Interviewer: The target is a Holliday junction resolvase from Burkholderia, possibly just one domain of it: MTHDLLIAAPVIARRVVFVVPGKPVAKGRPRFVRRGPHVRTYTPEPTERYENLVKMAAREAMRDSEPYAGPVRLIVDIGVPIPASWSEKRQRAAAAGAIGATKKPDADNVVKALKDGMNGVVYGDDGQVVDLWVSKRYATTPGVRIEAIELNLQRA

The starting design is a minibinder of 94 residues: SSWQINLFSLFNQPEDEKELEKAQEEFIKEFTKHFKNSKKYKGLMKKLTPDVLYQIFSYVLQADEKGLAKFLKKQGIDEKLLGEAFREFFRAMQ

Co-folded model of the target and the binder:
């Protein structure tokens, strides 16, 4: 009798899907110098702002659920903006997936920011991520779609 | 919440401090203009001075939900009413 190994279905305990809106940002920005009125206390750097956006989107998606304790699979679909300077024909080709999104930001650097933002919210330690699936494409509405799956597996 | 995420979307795009300050200033102008004749939000808008709004933006951009709640309570601002006003404004922008 063939075991379920020939049907590669994941063993899932819990799952969440959410969107981080806006232009994806890569890790590694310089610190932002605070300016302005004396009642303002702090404005984070662009990278930190993006990580905080990820954190807030993740909190909303998780609602009252505690962070996943087991091994996690992440599925990440990165949508970067189509350059407005491109011709209409080229913009349509990009929207249809015919042009590879080969410019900055690099997909792995966006994932670093996403993992940092999810840390302490979706999972406690990014070492829990044992499977990572990432794509980067042009999108008419920029953003990142994240699916986080707690696998029903033992931790080491 | 949804209104905090929408603020992030507007304020996450600027790459430098001057661009961010202009985006925040423009937001304050349009938000204030949207509600200038509102009877429902008149009391709220009196409390939402530019300095208070900048502090709200700071807490939101830090994802500091506890700090925001404390600040709003100290300012006598009803967090639910504030959220309703922001959600209404963002809906009108669409």
């Amino acid at each position: 009798m063939t075991h379920d190994l020939l049907i590669a279905a994941p063993v899932i305990a819990r799952r969440v899907v959410f969107v981080v809106p806006g232009k994806p940002v890569a890790k590694g920005r310089p610190r932002f110098v605070r300016r302005g009125p004396h009642v303002r206390t702090y404005t984070p750097e662009p990278t930190e702002r993006y990580e905080n956006l990820v954190k807030m989107a993740a909190r909303e998606a998780m609602r009252d659920s505690e962070p996943y304790a087991g091994p996690v699979r992440l599925i990440v679909d990165i949508g970067v903006p189509i350059p407005a300077s491109w011709s209409e024909k080229r913009q349509r080709a990009a929207a249809a997936g015919a042009i590879g999104a080969t410019k900055k930001p690099d997909a792995d650097n966006v994932v670093k920011a996403l993992k940092d933002g999810m840390n302490g919210v979706v999972y406690g330690d990014d070492g829990q991520v044992v499977d990572l699936w990432v794509s980067k494409r042009y999108a008419t509405t920029p953003g990142v779609r994240i699916e986080a799956i707690e696998l029903n597996l033992q931790r080491a | 919440s949804s209104w905090q995420i929408n603020l992030f979307s507007l304020f996450n795009q600027p790459e430098d401090e001057k661009e961010l300050e202009k985006a925040q200033e423009e937001f304050i102008k349009e938000f204030t203009k949207h509600f200038k004749n509102s009877k429902k939000y008149k009391g709220l808008m009196k409390k939402l001075t530019p300095d208070v709004l900048y502090q709200i933006f700071s807490y939101v951009l830090q994802a500091d939900e506890k700090g925001l709640a404390k600040f709003l309570k100290k300012q006598g601002i009803d967090e639910k009413l504030l959220g309703e006003a922001f959600r209404e404004f963002f809906r009108a922008m669409q």

Where do they meet?

Designer: The site combines a helical face of the target, including R49, N52, L53, M56 and R59, with P21 on a strand and a loop around Y42 and P44. From the binder's first helix, I5 and F8 rest on the helical face. Binder S58, L61 and Q62, in the fourth helix, meet the loop, and binder E65 forms a salt bridge with target R59. All structures here are modeled, so every effect on binding is a prediction, not a measurement.

Interviewer: What does S58→I do in the binder's fourth helix?

Designer: Predicted binding is essentially unchanged. Serine hydrogen bonds to the backbone of target Y42, whereas isoleucine lies against T41 and Y42. Binder Q62 meanwhile leaves Y42 and bonds to the target backbone at V39 and R40. These exchanges may cancel out, and the starting design remains the running best.

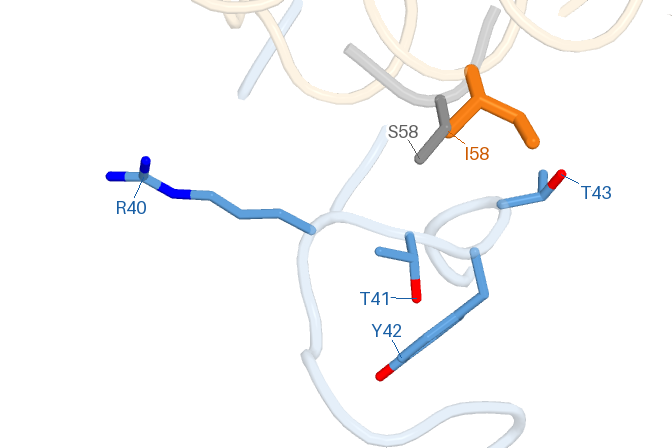
Binder S58→I, with the old side chain gray, the new one orange, and target R40, T41, Y42 and T43 blue. These views use one predicted model apiece and draw its polar contacts as dashes; the discussion ignores those that don't recur across predictions.

Interviewer: And P14→M, in the loop after the binder's first helix?

Designer: Predicted affinity falls, so proline stays. Either residue uses its backbone to hydrogen bond with target R49, and the methionine side chain adds no contact. Binder F11 loses its own backbone bond to R49, though that need not be the cause.

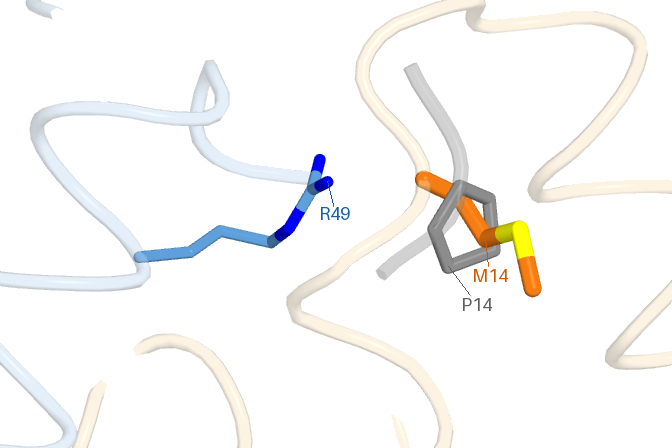
Binder P14→M beside target R49.

Interviewer: How about F8→M in the first helix together with Y54→F in the fourth?

Designer: This variant is predicted to bind far better and becomes the running best. Methionine covers the same target residues as phenylalanine, N52, L53 and M56, perhaps fitting them more comfortably with its flexible chain. Binder Y54 has no steady partner, while F54 reaches target H38. Binder E65 also gains contact with M56 as Q4 loses it. Since the mutations arrive together, neither can take the credit alone.

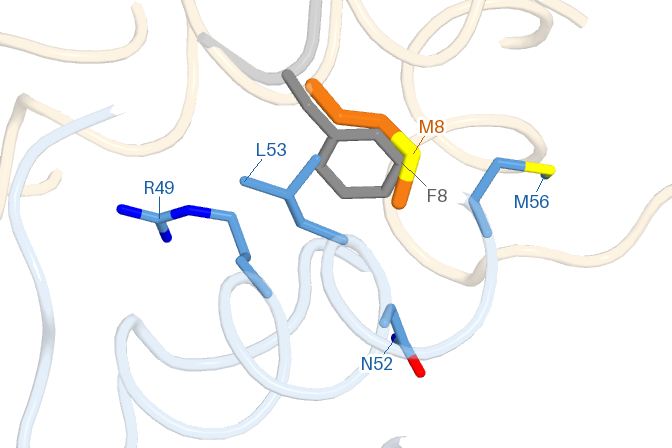
Binder F8→M with target R49, N52, L53 and M56.

Interviewer: What comes of P50→S with Q62→L, both in the fourth helix?

Designer: The pair underperforms in silico and is dropped. Binder position 50 has no lasting contact either way. Glutamine at 62 touches target Y42 and P44, but leucine keeps only P44, and binder E17 slips off target R34. Thinner coverage of the loop may be responsible, although replacing proline could also alter the binder's helix.

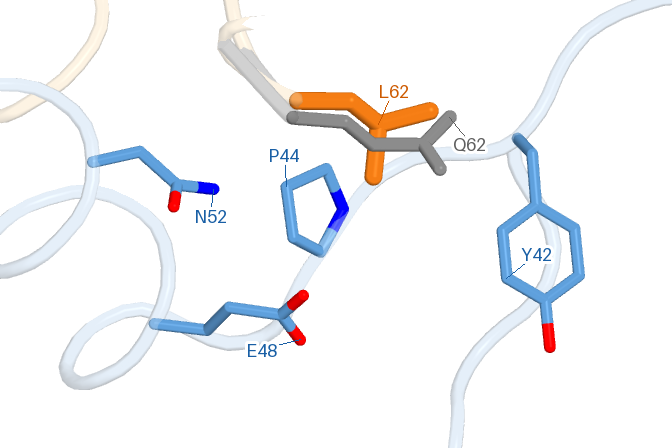
Binder Q62→L with target Y42, P44, E48 and N52.

Interviewer: How does E21→Q fare in the binder's second helix?

Designer: Predicted affinity stays about level, and the running best stands. Glutamate leans on target P37, and the neutral glutamine lets go. Binder F54 also loses target H38, while S58 picks up target T41. The P37 contact seems dispensable here.

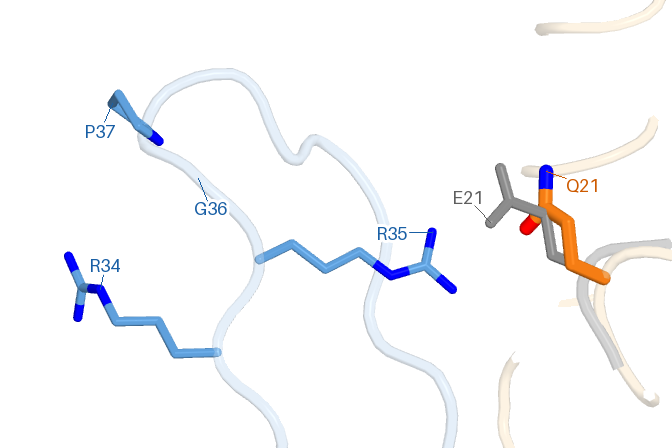
Binder E21→Q near target R34, R35, G36 and P37.

Interviewer: Suppose the first helix takes S9→A and F11→L?

Designer: Predicted binding is about the same, so neither is kept. Alanine meets target P21 just as serine does. Leucine only grazes target R49, where F11 makes a backbone hydrogen bond. Binder N12 shifts its bond from the backbone of target Y50 to that of R49, which may compensate.

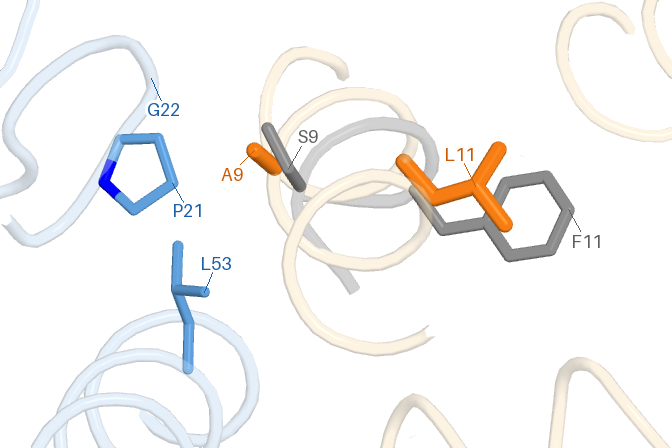
Binder S9→A and F11→L with target P21, G22 and L53.

Interviewer: What about L61→I in the fourth helix?

Designer: Predicted affinity falls sharply, and leucine stays. Both isomers contact target P44 and R49 and make a backbone hydrogen bond to N52. Isoleucine adds target T43, while binder F54 loses H38. Those changes hardly explain so large a drop. Isoleucine branches closer to the backbone, so it may strain the helix or fit this spot poorly.

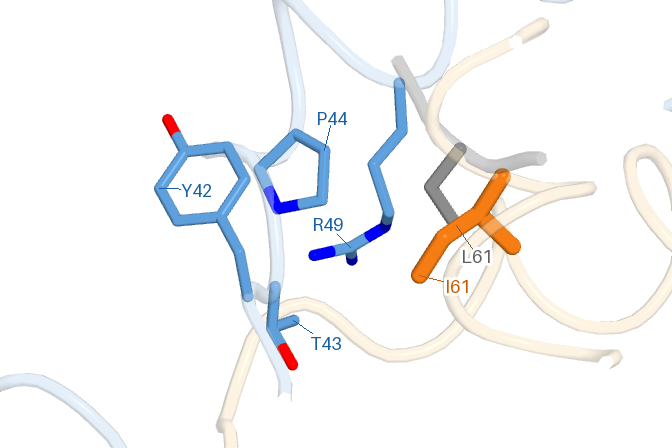
Binder L61→I among target Y42, T43, P44 and R49.

Interviewer: And if L61→I comes with N12→I, in the first helix?

Designer: That variant is inferior by the score to the running best and is set aside. Binder I61 makes the same contacts as before. At 12, isoleucine gives up asparagine's bond to the target Y50 backbone, lies against R49, Y50 and L53, and bonds to R49 through its own backbone. Binder E65 loses its salt bridge. The setback is smaller than with L61→I alone, so the extra nonpolar contact may offset part of it.

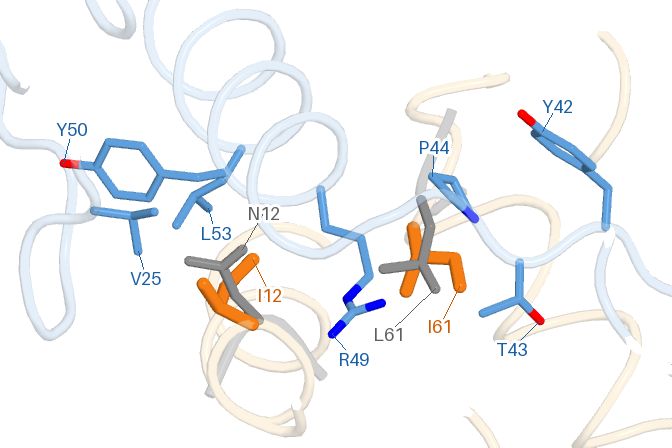
Binder N12→I and L61→I with target V25, Y42, T43, P44, R49, Y50 and L53.

Interviewer: What happens with I5→V and F11→M in the first helix?

Designer: Predicted binding is reduced, and both are discarded. The shorter valine retains target P21 and M56 but no longer reaches E60. Methionine at 11 loses the backbone bond to target R49 and scarcely brushes it. Either loss could matter, and this variant cannot separate them.

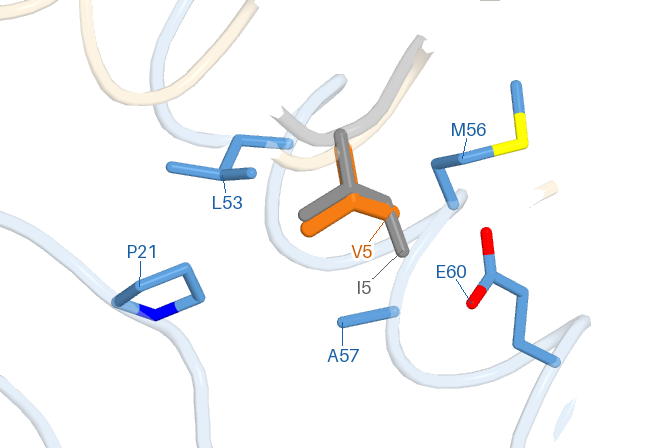
Binder I5→V with target P21, L53, M56, A57 and E60.

Interviewer: Where does D51→F, in the fourth helix, leave things?

Designer: It roughly ties by the score and is not adopted. Aspartate hydrogen bonds to target H38, whereas the phenyl ring rests against target R40. A polar contact appears to be traded for packing of similar worth.

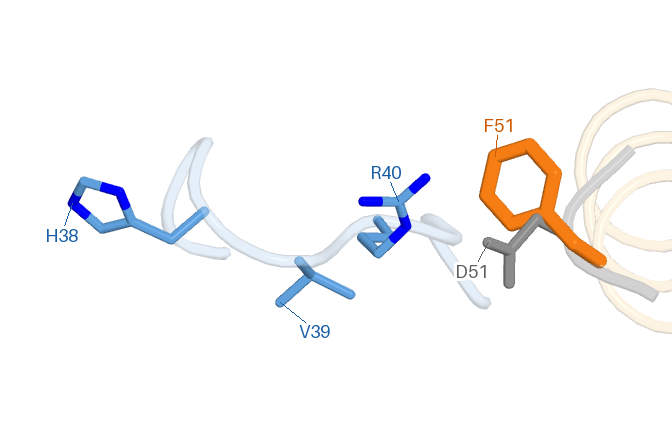
Binder D51→F near target H38, V39 and R40.

Interviewer: How do S9→I in the first helix and E17→P in the second work out?

Designer: Predicted affinity rises, making this the running best. Each position keeps its target partner, P21 for isoleucine and R34 for proline. Binder E15 gains target P46, N12 moves from target Y50 to R49, and I5 leaves P21. Isoleucine offers P21 more nonpolar surface, and proline may steady the start of its helix, but their separate contributions are unknown.

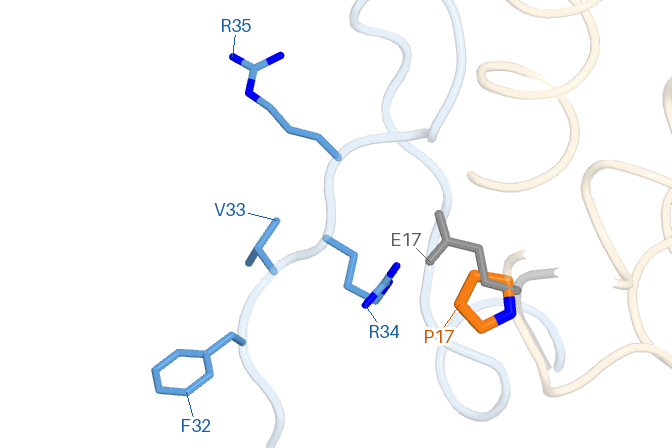
Binder E17→P with target F32, V33, R34 and R35.

Interviewer: What of S1→D at the binder's tip, with F54→Y restoring the tyrosine?

Designer: Predicted binding is practically unchanged, so S1 and F54 remain. Serine's backbone bonds to target E60, which aspartate hardly reaches. Tyrosine sits against target H38 just as phenylalanine does. That hints that F8→M matters more in the earlier pair, although the accompanying S1→D clouds the comparison.

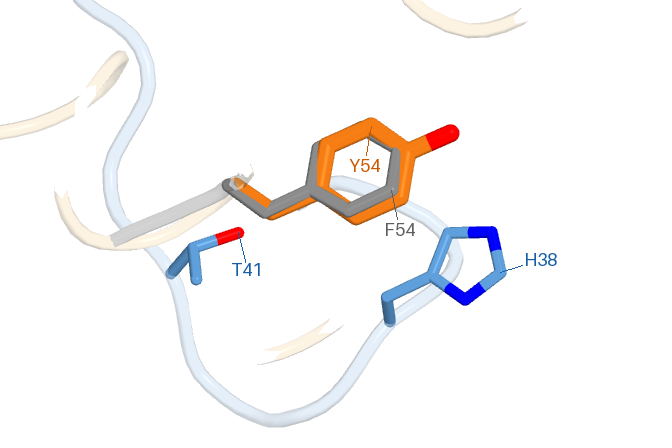
Binder F54→Y beside target H38 and T41.

Interviewer: And N12→Q in the first helix with P17→D in the second?

Designer: The variant performs about equally in silico and is not carried forward. Glutamine touches target Y50 in place of asparagine's contacts with R49. Aspartate lacks proline's contact with target R34, and binder E15 parts from P46. The contacts don't show why these losses cost so little, but neither N12 nor P17 looks indispensable.

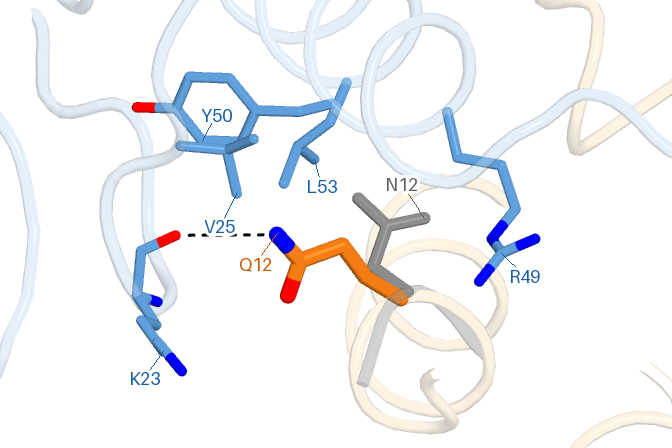
Binder N12→Q with target K23, V25, R49, Y50 and L53.

Interviewer: What does I5→L do in the first helix?

Designer: It is predicted to bind worse, so isoleucine stays. Leucine keeps target M56 and E60 and adds A57, while binder N12 regains its bond to the target Y50 backbone. Lost contact is therefore no explanation. Given the valine variant too, I infer that isoleucine's particular shape suits this surface.

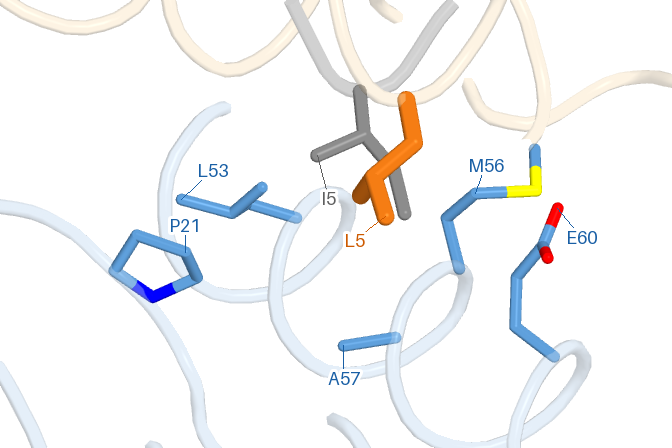
Binder I5→L with target P21, L53, M56, A57 and E60.

Interviewer: How about F54→S in the fourth helix and E65→W in the fifth?

Designer: Predicted binding is greatly reduced, and the pair is rejected. Serine loses the ring's contact with target H38 and only skims T41. Tryptophan still touches target M56 but cannot replace glutamate's salt bridge to R59, and binder A63 loses its backbone bond to that arginine as well. Disruption around R59 is a plausible cause, though the missing ring at 54 may share the blame.

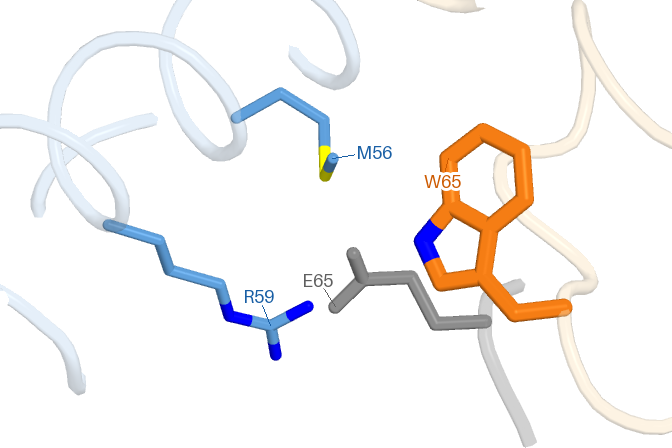
Binder E65→W beside target M56 and R59.

Interviewer: And P14→F, in the loop after the first helix?

Designer: Predicted binding is improved, and this becomes the running best. Phenylalanine keeps proline's backbone bond to target R49, with no target contact for its ring. Binder A63 gains target M56, and F11 loses its bond to R49. That same loss accompanies P14→M, so it cannot account for the opposite outcomes. The ring may influence the binder's own loop, but the contacts leave this unresolved.

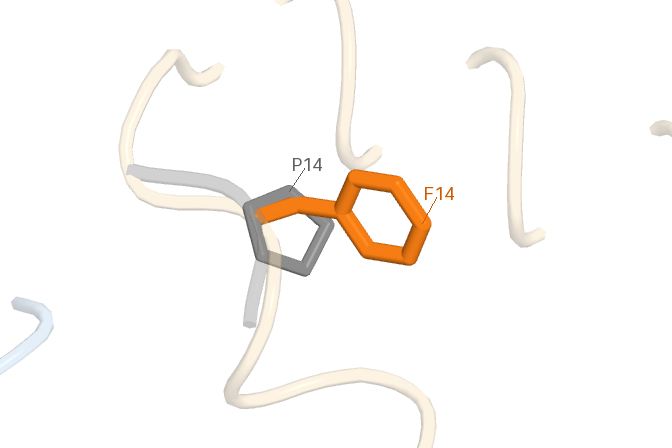
Binder P14→F, with no target residue near enough to be drawn.

Interviewer: Which design is best overall?

Designer: The one carrying F8→M, S9→I, P14→F, E17→P and Y54→F. It is predicted to bind far better than the start, with a confidently modeled interface: SSWQINLMILFNQFEDPKELEKAQEEFIKEFTKHFKNSKKYKGLMKKLTPDVLFQIFSYVLQADEKGLAKFLKKQGIDEKLLGEAFREFFRAMQ

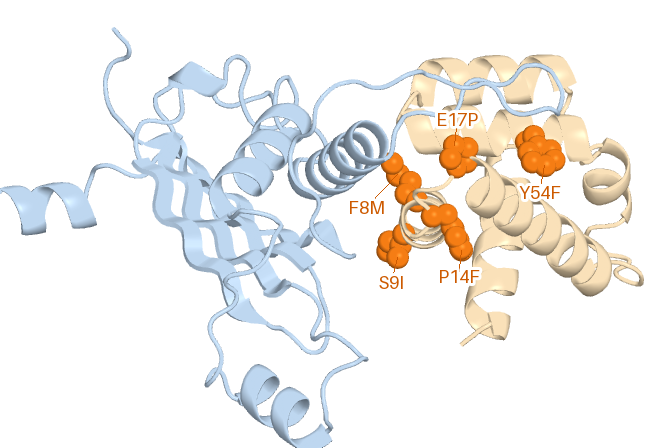
The final complex, with the target pale blue, the binder pale orange, and side chains that differ from the start as orange spheres.

Interviewer: So what does this target want from a binder?

Designer: The predictions favor nonpolar side chains of particular shapes: binder I5 and M8 over target L53 and M56, I9 beside target P21, and L61 against target P44 and R49. The evidence is most direct at 5 and 61, where merely exchanging leucine and isoleucine lowers predicted affinity. Support for M8 and I9 comes from paired mutations.

Around that core, they favor glutamate at binder 65 facing target R59, an aromatic ring at 54 against target H38, and phenylalanine in the loop at 14. The binder's backbone also supplies hydrogen bonds to target R49, N52 and R59. Binder positions 21, 51 and 58 tolerate the substitutions tried.

They argue against methionine at 14, against giving up the ring at 54 and the charge at 65 together, and against treating similar hydrophobic residues as interchangeable, even when the replacement touches more of the target.